The target is a tail assembly chaperone from a viral metagenome: MEGKNRPHPEKLGTEMVRPEVGVELGGKVRRLRMDLNAMCCFQEVTGKNLFDSEVASSISRGMTPADLRALLWACLVHEDKKLTIEQVGGWIGSDNMLEVAQGLSGAFANSMPPPEDTDPKG

The starting nanobody, numbered sequentially along its chain, is: QVQLQESGGGLVQAGGSLRLSCAASGRTSRINVIGWYRQAPGKERELVATIAIGIFTLYADSVRGRFTIARDNAKNTVYLQMNSLNPEDTAVYYCNAAVPLRGYFGPETYWGQGTQVTVSS

Computed backbone of the complex, before any changes:
């Protein structure tokens, strides 16, 4: 396991920006953003509404490869509208799937309020 | 600041089942991705299954339908149920967790020490 020095964050006492999560794809670091536009782009391609509880449950149990590449593509559109789903799918492989999953999870986290402790309410 | 401890590995006959456990300790509340990799002798480490907590789950094609990953929030533990095992599943299985960094590219990742699974024919 190779350790990696993290880039120093912007040092200002204002962490007011929700920076996009970076993932190396197609030879360069690309930033992922999960916003309403990304969710709409995903729905236009897959027919699936991420706010629908059945869709959410399905991807929670196991996302299909087609949905994975569409979601990754949708999160990249903000940075490069010319990307195709096929190009993005070609960048996903066994060698980077963990990084892709981590990047998508980070993009989801950035799109939501910071989580509170999720202790079960008894 | 996260420690991961795998358990549940062992020797099993082809067609059999095992359940692996990964107990997370330390600053676990910020973990947003947790899952399993494996590495067979002479091969590169590969993803087996991972959960983006509260969002989605991914499986490698080679294990889809046979393996199920699940998380027990109360115990900060993730499990890998492995059914219909075959000799090609023989590997060291590693737990992996990620904590997102605010303002950074890439998450902070943590690995366990691994647990051996051996599937005999």
């Amino acid at each position: 396991m190779e350790g990696k020095n993290r880039p120093h964050p912007e040092k200002l006492g204002t962490e007011m920006v929700r920076p996009e999560v970076g993932v190396e794809l197609g030879g360069k670091v690309r930033r992922l953003r999960m916003d309403l536009n990304a969710m709409c782009c995903f729905q236009e391609v897959t027919g699936k509404n991420l706010f629908d509880s059945e869709v959410a449950s399905s991807i929670s149990r196991g996302m299909t490869p087609a949905d994975l590449r569409a979601l990754l593509w949708a999160c990249l559109v903000h940075e490069d509208k010319k990307l195709t789903i096929e190009q993005v799918g070609g960048w996903i492989g066994s060698d980077n799937m963990l990084e892709v999953a981590q990047g998508l999870s980070g993009a989801f986290a950035n799109s939501m309020p910071p989580p509170e402790d999720t202790d079960p309410k008894g | 600041q996260v420690q991961l401890q795998e358990s549940g590995g062992g020797l099993v006959q082809a067609g059999g089942s095992l359940r692996l456990s990964c107990a997370a300790s330390g600053r676990t509340s910020r973990i947003n991705v947790i899952g399993w990799y494996r590495q067979a002798p002479g091969k590169e480490r590969e993803l087996v299954a991972t959960i983006a907590i509260g969002i989605f789950t991914l499986y490698a094609d080679s294990v889809r339908g046979r393996f199920t990953i699940a998380r027990d929030n109360a115990k900060n533990t993730v499990y890998l149920q492995m059914n219909s095992l075959n000799p090609e599943d023989t590997a060291v299985y590693y737990c992996n967790a990620a904590v997102p960094l605010r303002g950074y590219f890439g998450p902070e990742t943590y690995w366990g020490q691994g647990t051996q699974v051996t599937v005999s024919s």

All structures and binding outcomes described here are computed predictions, not measurements.

The first candidate combines Y59->R and R102->F, and is far inferior by the score to the starting design, which serves as the reference. In the binder's CDR2, Y59 rests against target G62, while R102 in CDR3 has no stable partner. The variant cannot be placed reliably on the target, and neither replacement can be blamed alone.

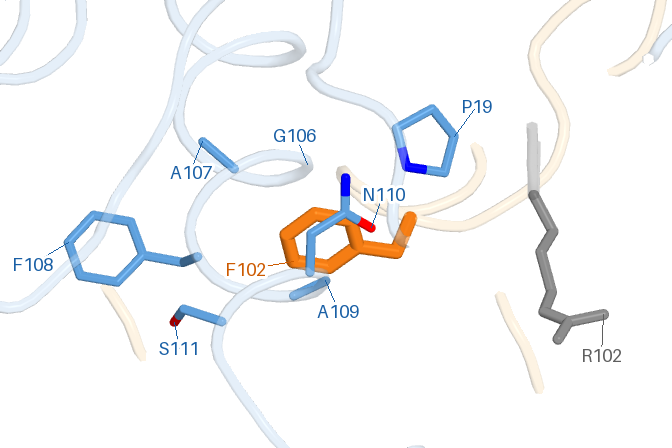
R102->F near target P19, F108 and N110, with the old side chain gray, the new one orange and target residues blue. These views use one predicted model apiece and draw its polar contacts as dashes; some don't hold up in repeat predictions, and the text doesn't count them.

Pairing F56->G with Y104->G is predicted to destabilize the complex severely. Binder F56 lies against a nonpolar patch formed by target I59, M63, A101, L104 and F108, whereas binder Y104 makes no lasting contact. No credible binding mode remains, most likely because glycine leaves that patch uncovered.

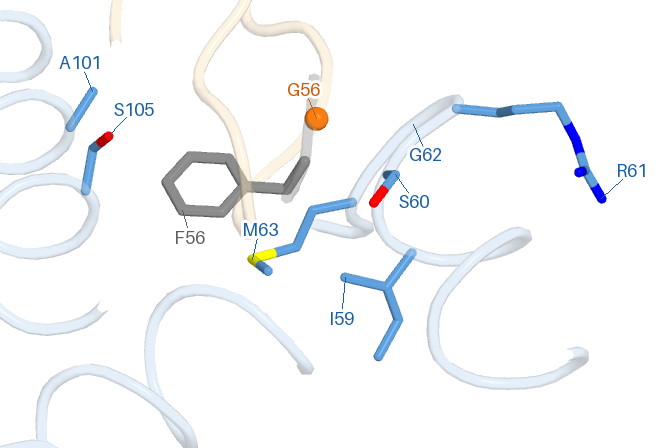
F56->G beside target I59, M63 and A101.

With V33->K in CDR1, the candidate is much inferior by the score. The valine sits against target Q102, and the lysine variant has no dependable placement. A long, charged side chain may be difficult to accommodate so close to the target helix.

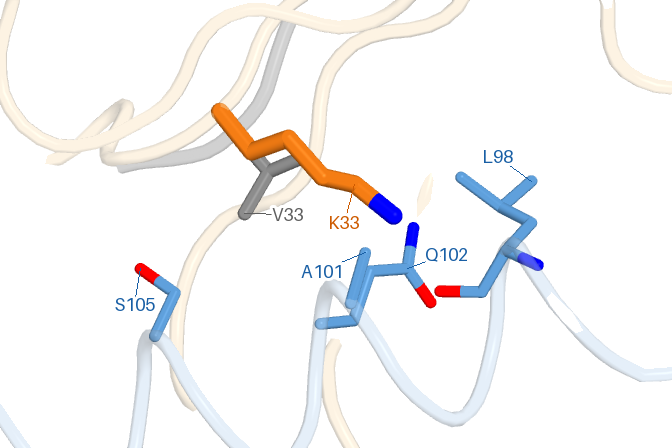
V33->K facing target L98, A101 and Q102.

A52->I in CDR2 and N96->L in CDR3 together bring a large predicted destabilization. The alanine only grazes target S105, as the asparagine does target L98 and Q102. The docking becomes uncertain, suggesting that light contact need not mean room for a bulkier or less polar group.

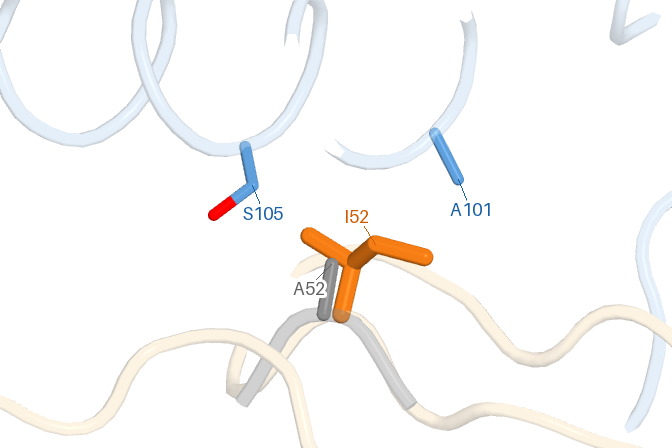
A52->I opposite target A101 and S105.

The candidate carrying F56->Y and F105->N is inferior by the score. The tyrosine keeps most of the phenylalanine's contacts and forms a hydrogen bond to the backbone of target A101, while binder N96 gains contact with target L98. Binder position 105 has no stable partner before or after. Burying a hydroxyl may cost more than the new bond returns, although the two replacements are not separated.

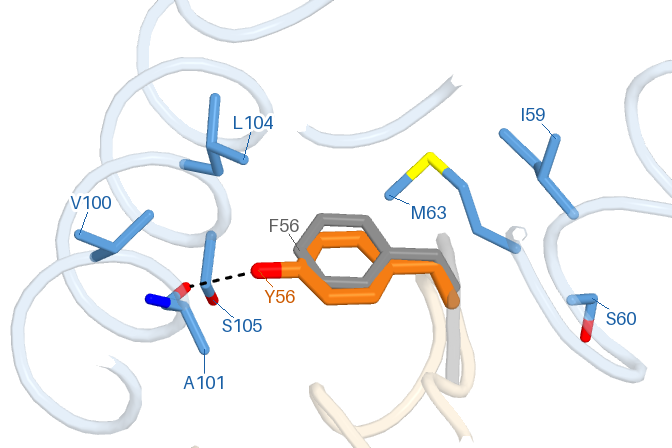
F56->Y among target I59, M63, A101 and L104.

Introducing T57->I with P107->N is predicted to destabilize the complex greatly. Binder T57 pairs its backbone with those of target I59 and M63, hydrogen-bonds to the backbone of S60 and touches R61. Binder P107 meets target Q102. Isoleucine lacks threonine's hydroxyl, which could explain why no reliable arrangement emerges, though losing the proline may contribute.

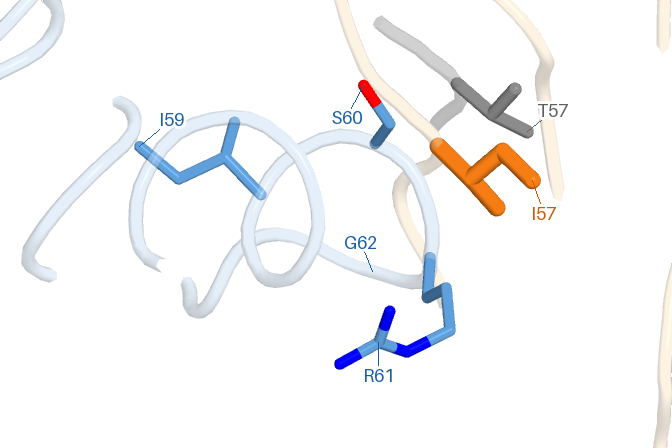
T57->I alongside target I59, S60, R61 and G62.

On its own, F56->I is far inferior by the score. Isoleucine is still hydrophobic, yet the binder loses its well-defined position. The patch around target I59, M63 and L104 therefore seems to need the reach and flat face of an aromatic ring.

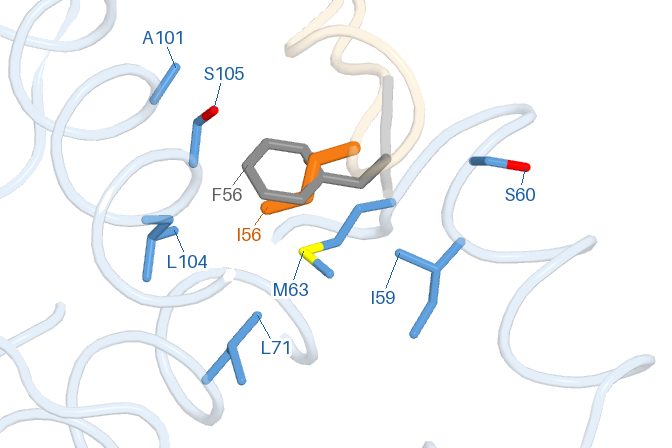
F56->I near target I59, M63 and L104.

A strong destabilization is predicted when I55->Q accompanies L58->R in CDR2. In the reference, I55 touches target F108, and binder L58 fits among target M63, L68, M97 and A101. Both replacements bring polar groups to nonpolar surfaces, so either could account for the lack of a convincing complex.

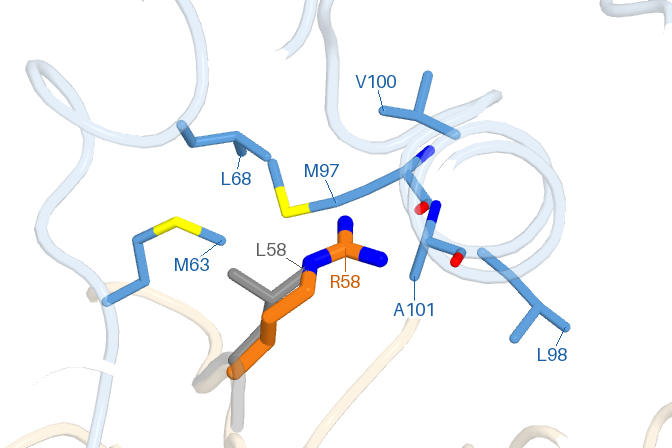
L58->R among target M63, L68, M97 and A101.

Y104->G and F105->I, both in CDR3, give a candidate that is superior by the score. Neither original ring engages the target consistently, but the new isoleucine lies against target strand residues G22 and V29. Glycine's flexibility may help the loop approach this surface, although the credit belongs to the pair. Both replacements are carried forward in the new reference.

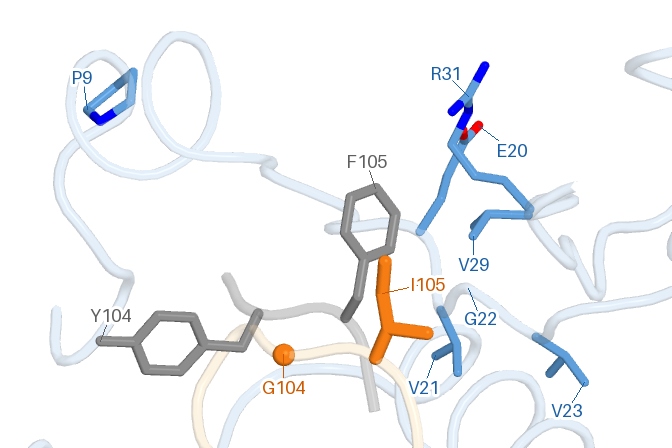
Y104->G and F105->I near target V21, G22 and V29.

Against this reference, F56->M with P100->S is far inferior by the score. Binder F56 had covered target I59, M63, A101 and L104, and binder P100 had touched target Q102. The variant finds no trustworthy placement, perhaps because two rigid rings give way to more flexible residues.

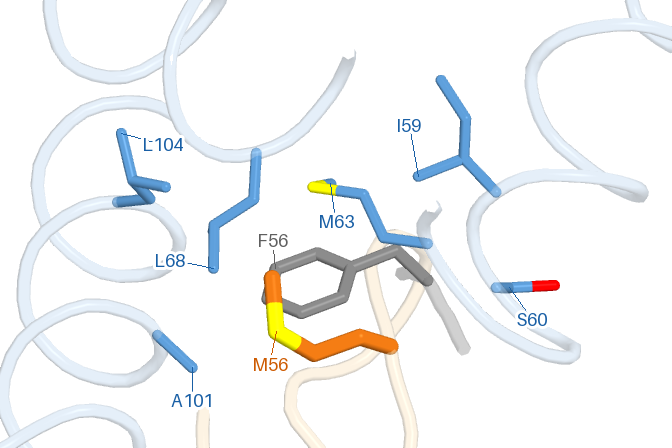
F56->M beside target I59, M63, A101 and L104.

V33->L combined with F56->S is predicted to destabilize the complex sharply. The valine now contacts target L98, A101 and Q102, where leucine may be crowded, and serine is too small and polar to mimic phenylalanine. No binding mode is well supported, and the earlier results make the lost ring the stronger suspect.

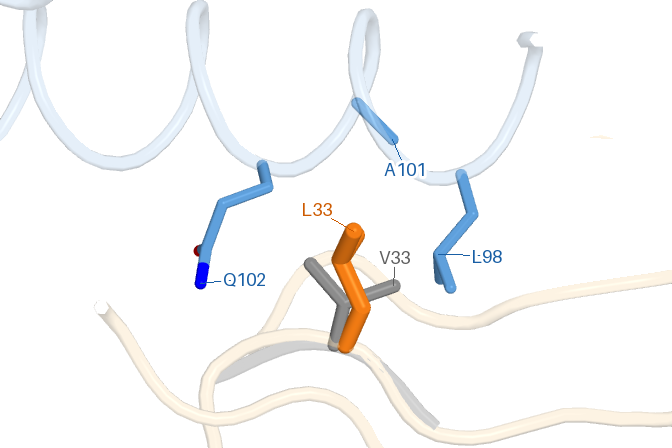
V33->L facing target L98, A101 and Q102.

The single replacement P100->V in CDR3 is inferior by the score. Valine only brushes target Q102, against which proline rested, and binder I105 loses its contact with target V29. Proline thus appears to shape the loop as well as supply a contact.

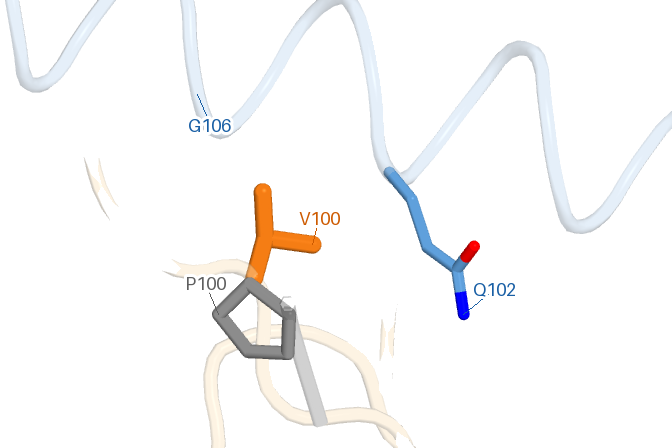
P100->V near target Q102 and G106.

For V33->H, the prediction is a less stable complex. Histidine hydrogen-bonds to target S105 and the backbone of A101, and binder F56 gains contact with S105, but the valine's contact with target L98 disappears. The added bonds may not repay that loss and the cost of stripping water from a polar ring.

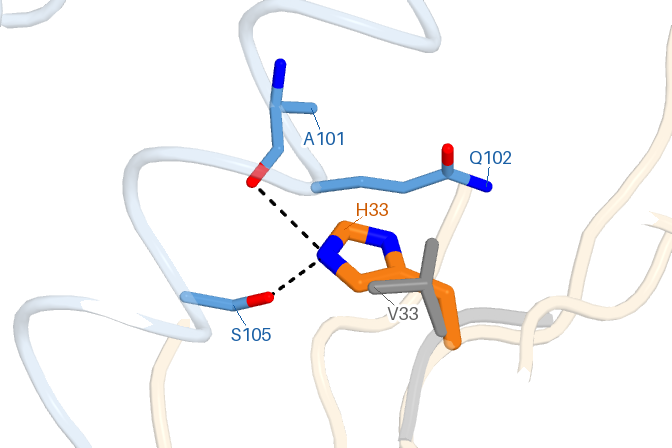
V33->H beside target A101, Q102 and S105.

I55->R yields a candidate far inferior by the score. The isoleucine lies against target S105 and F108, whereas the arginine variant cannot be positioned with confidence. A charge is probably ill suited to this largely nonpolar site.

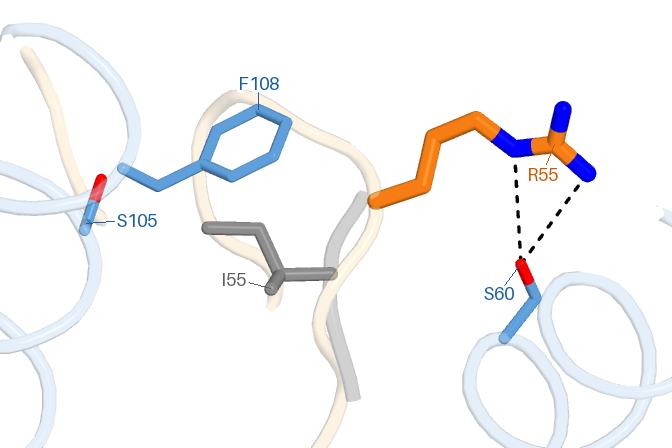
I55->R near target S60, S105 and F108.

Together, R27->K and P100->W are predicted to destabilize the complex greatly. Binder position 27 in CDR1 loses only a glancing contact with target G122. The tryptophan meets target V21, G106 and N110 instead of Q102, and the binder shifts. Its V33 and L58 part from target A101 and M97, respectively, and its Y37 loses a hydrogen bond to the backbone of target L98. The bulky ring plausibly gains its contacts by displacing the rest of the interface.

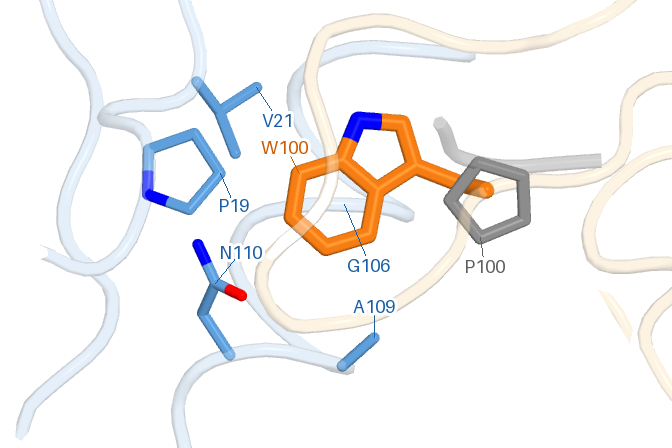
P100->W among target V21, G106 and N110.

I55->F is predicted to stabilize the complex. Where isoleucine reached target S105 and F108, phenylalanine keeps F108 and extends to M34, I59, L71 and L104. The larger ring seems to fill more of the hydrophobic surface beside binder F56, consistent with arginine's poor result at the same position. This candidate becomes the reference.

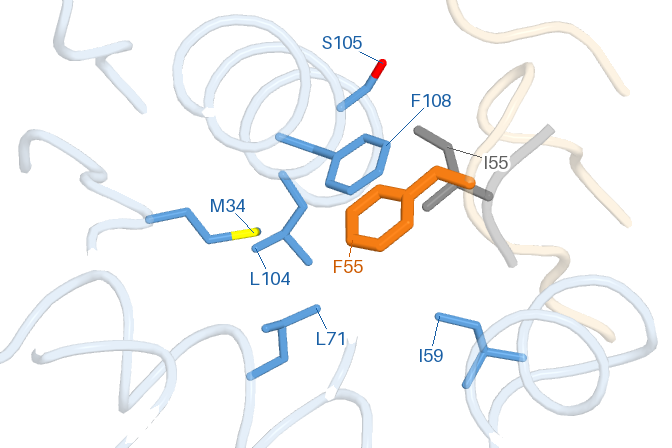
I55->F among target M34, I59, L71, L104 and F108.

Adding N32->G in CDR1 and P107->A in CDR3 makes the candidate superior by the score, and both are retained. Glycine gives up the asparagine's hydrogen bonds to target Q102 and S105, while alanine keeps the proline's contact with target Q102 but not E99. Elsewhere, binder L47 gains a backbone hydrogen bond to target S94, and binder T57 settles against target S60 and bonds to the backbone of G62. Binder T109 loses contact with target L98. The smaller residues may let the binder seat better, but their separate effects are unknown.

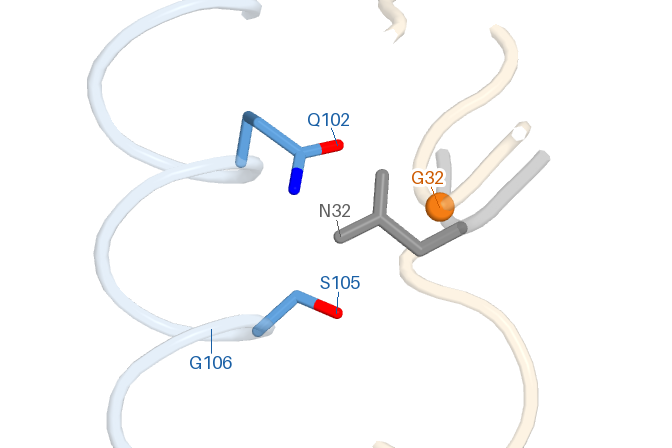
N32->G near target Q102, S105 and G106.

The best design overall carries N32->G, I55->F, Y104->G, F105->I and P107->A. It is far superior to the start by the score, and its interface is predicted with confidence.

Its sequence is: QVQLQESGGGLVQAGGSLRLSCAASGRTSRIGVIGWYRQAPGKERELVATIAIGFFTLYADSVRGRFTIARDNAKNTVYLQMNSLNPEDTAVYYCNAAVPLRGGIGAETYWGQGTQVTVSS

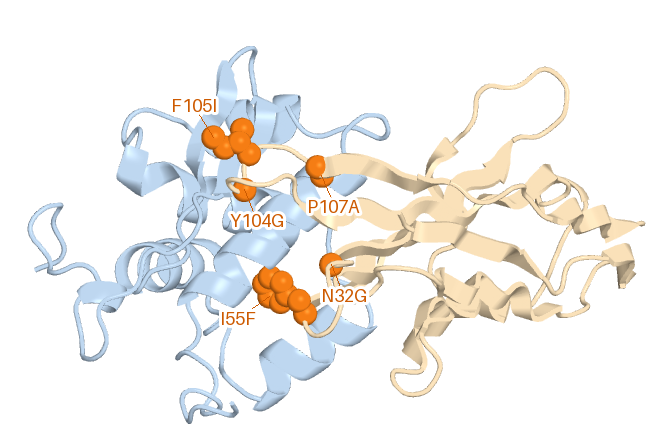
The whole final complex, with the target pale blue, the binder pale orange and side chains that differ from the start as orange spheres.

The predictions favor a binder whose CDR2 covers the target's hydrophobic surface. Phenylalanines at binder positions 55 and 56 share target I59 and L104, while binder L58 meets target M63, L68 and M97. Between them, binder T57 supplies hydrogen bonds to the target backbone from I59 to M63. Along the target helix bearing L98 and Q102, a compact valine at binder position 33 and a proline at 100 are preferred, supported by framework residues Y37 and L47. Small residues at binder positions 32 and 107 are favored as a pair. So are binder G104 and I105, in a loop that ultimately touches target V29 and forms backbone hydrogen bonds to target G22 through binder G104 and G106.

The predictions disfavor charge at binder positions 33 and 55, and every candidate lacking F56 or P100 fares worse. Paired replacements also caution, less directly, against charge at 58 or losing the hydroxyl at 57. Extra hydrogen bonds do not guarantee a predicted gain on this target, where close nonpolar fit appears to be the better guide.